# Mutations in a minibinder against a Clostridium CorA-like Mg2+ transporter protein

Target, CorA-like Mg2+ transporter protein: MIQIYKSISESNPSLKTLDNLEPGCWINIVAPSDEELILISKKTGVPLPFLKAPLDDEETSRIDIEDNCLLVVVDIPFTEMEDNSLTYDTYPLAIIHTEKQLITVCLKNSRILQTS

Starting binder: QRILAEEFAEAMEEFVEDLAGVEGGENEEYRKVAELLAQLLQFLFESVQTGESDPEELKEKVAEYMDEMEEALRRWRRRQ

The two are predicted to dock like this:
């Protein structure tokens, strides 16, 4: 799933949804296919390995810079109810800053977890 | 979806809460990680808007956020 957001204006920083990439947008990528990541890499110039960072289960938090792109990988704690018992875990979130876009990539569809 | 009328910071806090899977959690260290993440995302999004950011300057500020998040995450893990 790929969602694209941008501020409405300088005087109204609330977000609006876009159909196409624009400078200054936020691209939120959730549970992507390889084809979706390849497409985003081609459209933005972001190195494909940066977009694939959350796919590595052994990925640790880090900062990396390549081709004027900043990669930030952080672990996100989450708690979910399973069979009347709480479970605690983490999963990686990749945050990528470019001259033109902010990009977030994760594998986990958190909306499904919220509605169960 | 209609156009969001909320500020980016509020949208990021909702996004982070969705990622974390616990709405209104009582754990202070969990809430601290979420707050720091929202601040980091806001900082980076604002940097995109200006278009004149030095990656090395961004890296320094990002590292400060990450250090605080990692400390809060370690405290969260110890309580489990």

All structures and binding changes described here were predicted by computation, and none was observed experimentally.

Candidate 1. Binding was assessed for the L4D/E7D/L44P/F45L variant, which was predicted to bind far less strongly than the starting design, the current lead. In binder helix 2, P44 still met target H97 and L102, but proline may have distorted the helix. L45 reached target L102 without the phenylalanine's contacts to L15 and W26. The starting design was retained.

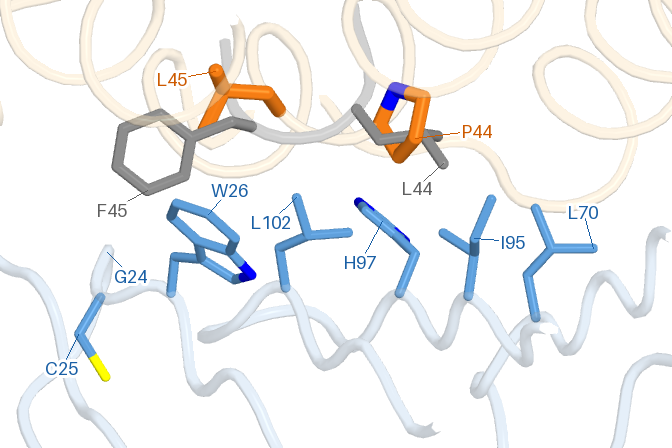
L44P/F45L near target W26, H97 and L102, with old side chains gray, new ones orange and target residues blue. Dashes in these pictures mark polar contacts in a single prediction; the text goes by what most predictions agree on, which may be fewer bonds.

Candidate 2. Predicted affinity after F45D/M69Y was essentially unchanged, so the current lead stood. Aspartate gave up the ring's contacts with target L15 and W26 and only grazed L102. In binder helix 3, Y69 stayed against target V74 and added a hydrogen bond to the D75 backbone, possibly offsetting that loss.

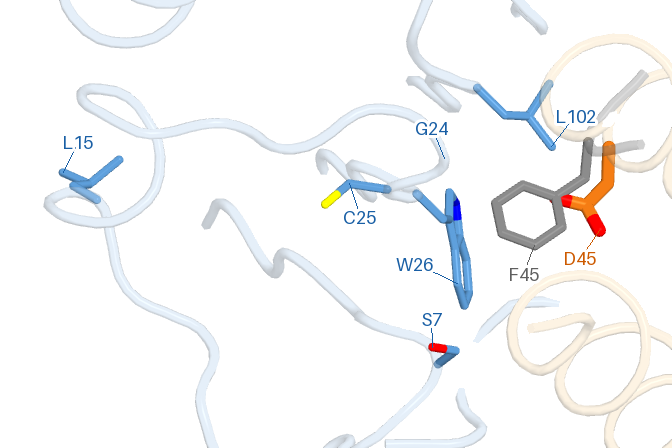
F45D near target L15, W26 and L102.

Candidate 3. A11R/E23R had a neutral influence on predicted binding and was not kept. The longer R11 in helix 1 rested against target L15, which alanine had only brushed, while binder F8 lost target W26. Binder loop position 23 made no lasting contact with either charge.

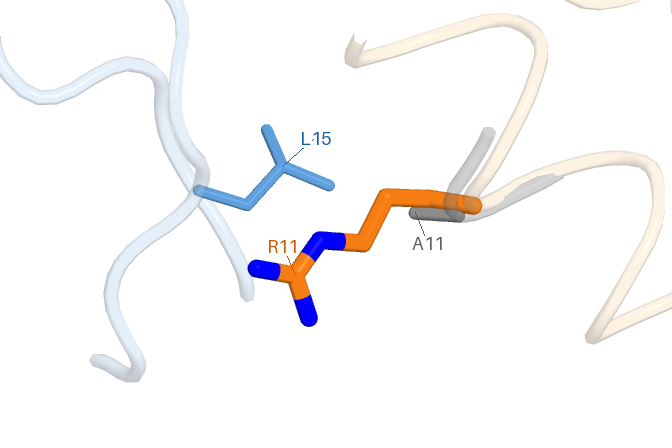
A11R beside target L15.

Candidate 4. Bearing I3Y/M12F/G51H/M66Y, the binder was predicted to bind with about the same strength. F12 added target L102 to the methionine's contact with W26. Y66 hydrogen-bonded to the target S61 backbone but lost R62 and V72, suggesting an even trade. The current lead was retained.

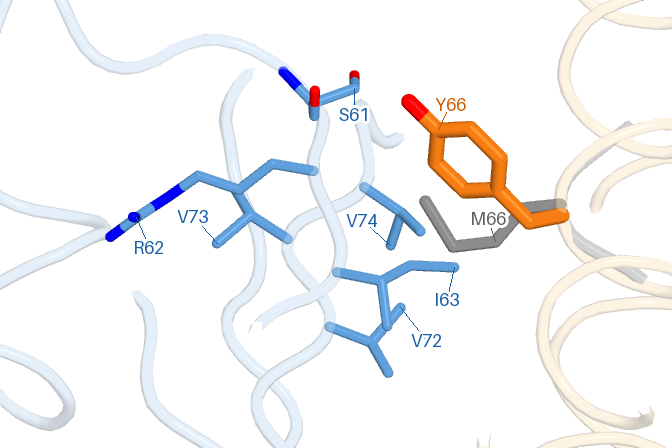
M66Y near target S61, R62, I63, V72 and V74.

Candidate 5. The A5Q/E7V/L40I/E70D variant was predicted to bind about as strongly as the current lead, which stayed in place. V7 touched target S14 as well as P13, and the shorter D70 preserved the hydrogen bond to target S61. Binder Q5 and I40 contributed little or no contact.

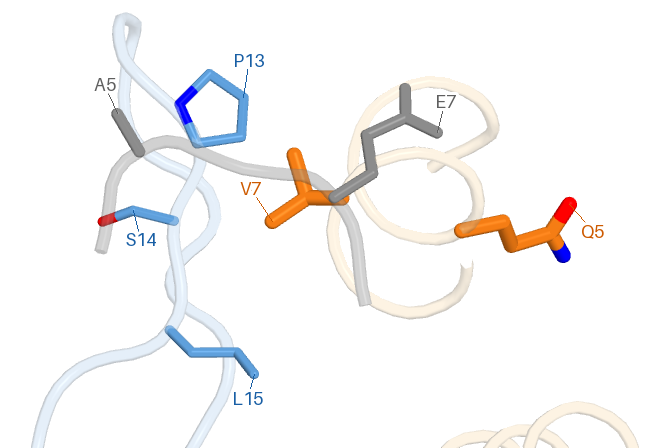
E7V/A5Q near target P13, S14 and L15.

Candidate 6. Predicted affinity after M12F/V33K/V48H/M69R was reduced, and the set was dropped. H48 hydrogen-bonded to the target backbone at E99, K100 and Q101 but lost L102. K33 left target P77, and R69 left V74. The new polar bonds apparently did not compensate for the lost hydrophobic contacts.

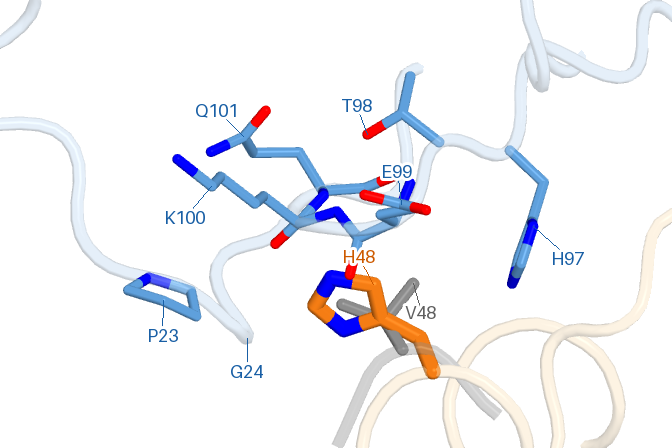
V48H near target G24, H97, E99, K100 and Q101.

Candidate 7. A11L/A20F/G24E/V48I favored binding in the model, and this variant became the current lead. In helix 1, L11 gained target Y5 and W26, while F20 lay against target I76 and P77, replacing a backbone hydrogen bond to T79. I48 kept most of the valine's contacts, and binder E24 made no lasting ones. Greater hydrophobic coverage probably helped, although no mutation was isolated.

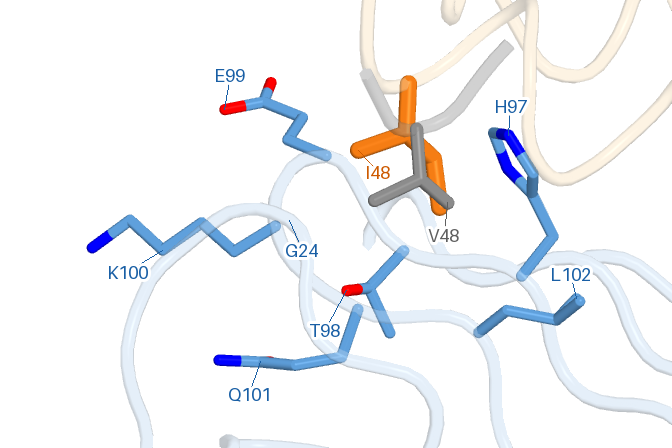
V48I near target H97, K100, Q101 and L102.

Candidate 8. With F15Y/D18Q/E24D/F45A, the binder's predicted strength was about unchanged, and none of these mutations was carried forward. Y15 kept an aromatic ring against target W26 and T104, though it lost N28. A45 left the interface, but in the current lead F45 had engaged only target L102, so there may have been little to lose.

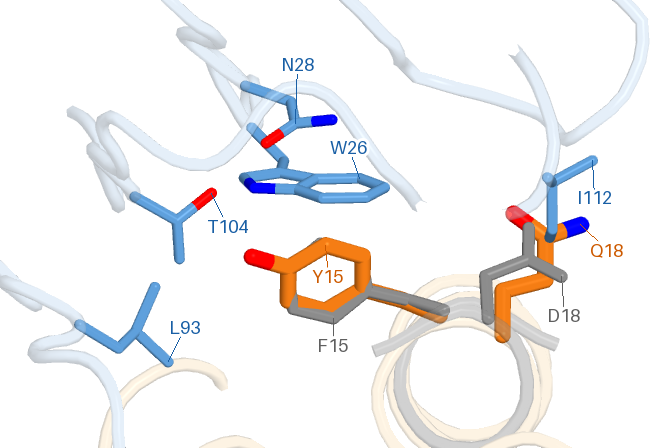
F15Y/D18Q near target W26, N28, T104 and I112.

Candidate 9. The E23D/L44N variant was predicted to bind less strongly than the current lead and was discarded. N44 kept the backbone hydrogen bond to target H97 but lost L102, and binder S47 lost its own bond to H97. Since binder position 23 made no lasting contact, the likely cause was a polar amide replacing leucine beside a hydrophobic target residue.

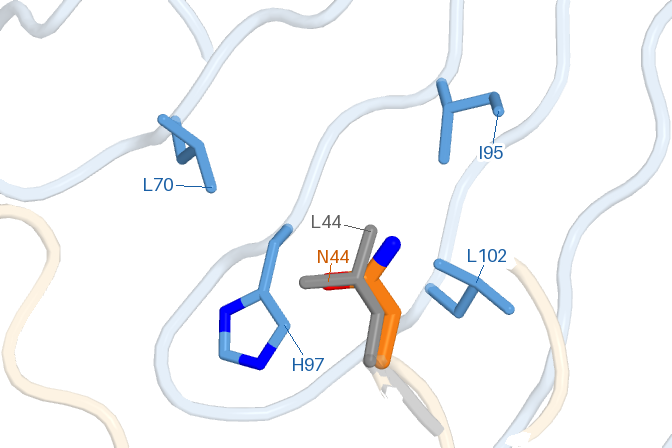
L44N near target I95, H97 and L102.

Candidate 10. Affinity after F15S/Q49L/L73Y/Q80F was computed to be lower, leaving the current lead in place. S15 gave up the ring's contacts with target W26, N28 and T104 and met I112 instead. F80 reached target T79 and L86 but could not reproduce the glutamine's hydrogen bond to Y88, and Y73 exchanged target D75 for T90. Loss of the ring at binder position 15 plausibly contributed.

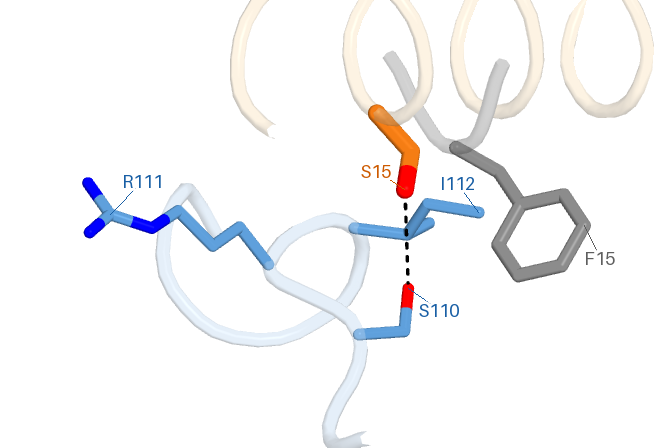
F15S near target S110, R111 and I112, with the old binder superimposed on the new pose.

Candidate 11. E6P/L73T favored predicted binding and gave the new current lead. P6 made no lasting contact itself, but neighboring binder A5 gained a backbone hydrogen bond to target S7 and contacts with P13 and S14. Proline may have restrained the start of helix 1 in a useful position. The smaller T73 kept target P77 and lost D75. The two effects were not separated.

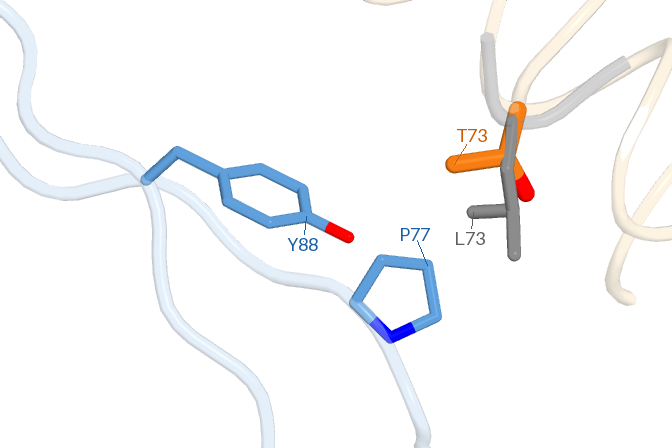
L73T near target P77 and Y88, with the old binder superimposed on the new pose.

Candidate 12. Bearing R2L/F20N, the binder was predicted to bind less strongly, and the pair was not adopted. Small, polar N20 lost the ring's contacts with target I76 and P77, and L2 lost the arginine's faint contact with target S9. The pose also shifted, and binder A5 no longer bonded to target S7.

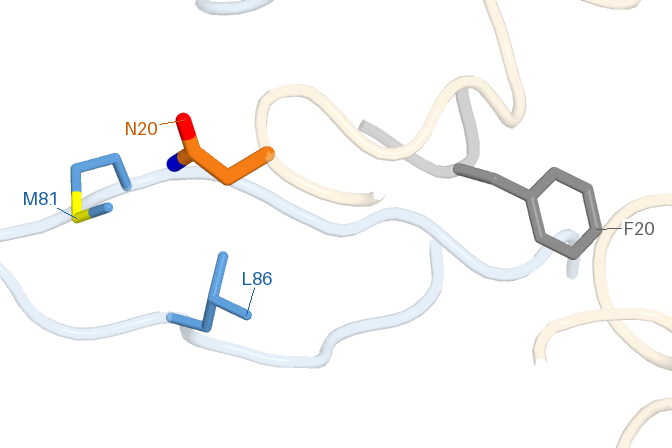
F20N with target M81 and L86, the old binder superimposed on the new pose.

Candidate 13. The F20V/S53E variant was predicted to bind more weakly than the current lead, which was kept. V20 only skimmed target I76 and P77, while binder loop residue E53 made fuller contact with target H97 and E99 than serine had. Together with candidate 12, this suggested that binder position 20 needed bulk as well as hydrophobicity.

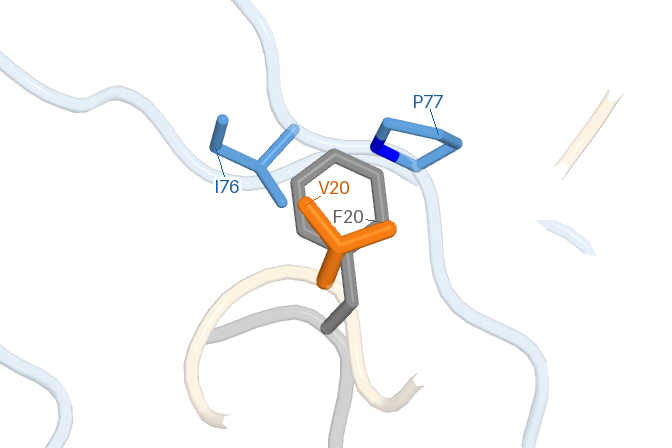
F20V beside target I76 and P77.

Candidate 14. Modelled affinity after E14S/L37A/P55G/M69Q was reduced, and the current lead stood. A37 in helix 2 no longer reached target L93, and G55 in helix 3 lost target I65 and N68. Binder E56 and K59 also lost target I65 and I63, respectively. Shortening side chains probably loosened both helices against the target strands.

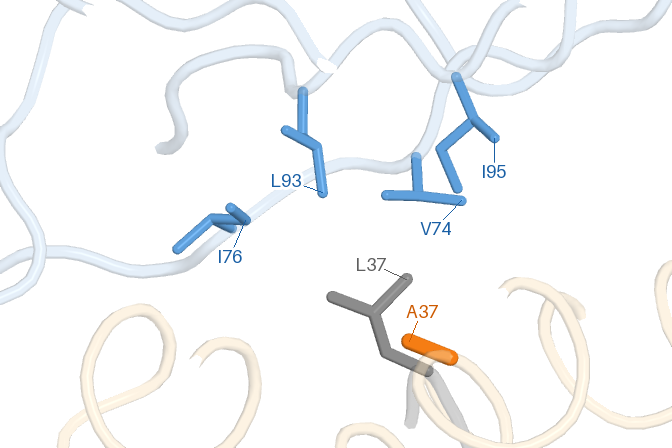
L37A near target V74, I76, L93 and I95.

Candidate 15. E7T/F45L/L58A/M66A strongly disfavored predicted binding and was set aside. In the current lead, F45 touched target S7, G24, C25, W26 and L102, whereas L45 kept only L102. A58 nearly lost target H97, A66 lost target S61 and I63, and binder A5 lost its contacts. Given the neutral outcomes of candidates 2 and 8, the drop could not be assigned to F45L alone.

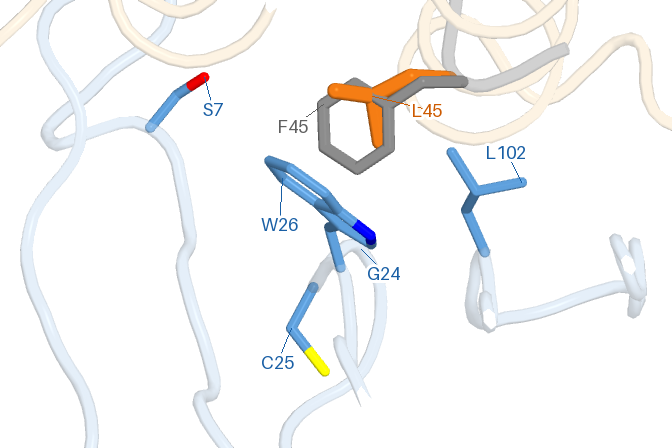
F45L near target S7, G24, C25, W26 and L102.

Candidate 16. Carrying L11I/L44Q/F45V/R77V, the binder was expected to bind far less strongly, so the current lead was retained. I11 kept target Y5 but lost L15 and W26, and V45 kept only target L102. Q44 still met target H97 and L102 but lacked the backbone hydrogen bond, while V77 lost target Y88. Thinner coverage around target W26 probably contributed.

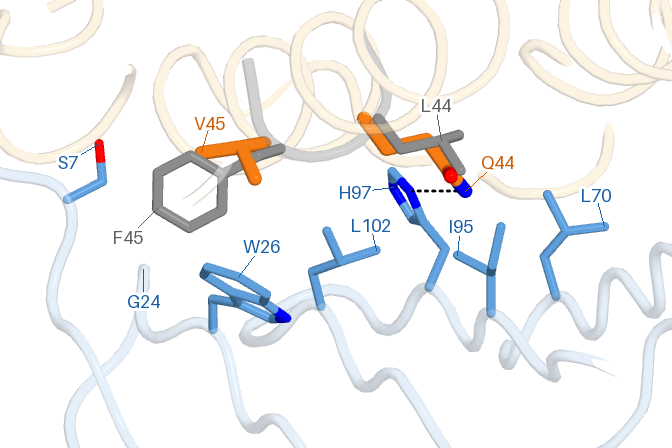
L44Q/F45V near target G24, W26, H97 and L102.

The best design was candidate 11, which combined A11L/A20F/G24E/V48I with E6P/L73T. It was predicted to bind far better than the starting design, with a confidently modelled interface.

Final binder: QRILAPEFAELMEEFVEDLFGVEEGENEEYRKVAELLAQLLQFLFESIQTGESDPEELKEKVAEYMDEMEEATRRWRRRQ

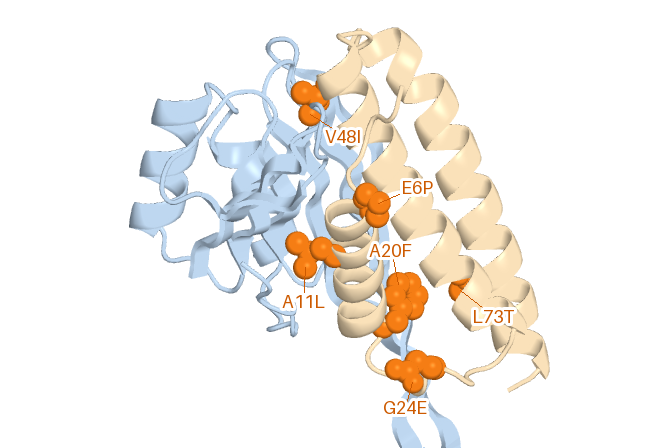
The final complex, with the target pale blue, the binder pale orange and side chains that differ from the start shown as orange spheres.

Overall, the predictions favored broad hydrophobic coverage of the target's strands, although every mutation was tested in combination. In helix 1, they favored leucine at binder position 11 against target Y5, L15 and W26, an aromatic ring at 15 against target W26, and a large hydrophobic residue such as phenylalanine at 20 against target I76 and P77. Binder P6 and T73 were favored as a pair, with binder A5 bonding to target S7.

In helix 2, the predictions favored leucine at 37 against target L93, and leucine at 44 and isoleucine at 48 against target H97 and L102. Binder F45 made extensive contacts in the final design, although earlier backgrounds tolerated its loss. In helix 3, they favored keeping P55 against target I65, L58 against target H97, and a large residue, methionine or tyrosine, at 66 against target I63.

The predictions argued against proline or polar amides at binder position 44, smaller residues at 15 or 20, and trimming several interface side chains at once. Extra hydrogen bonds gave no net predicted gain when they came at the expense of hydrophobic contact.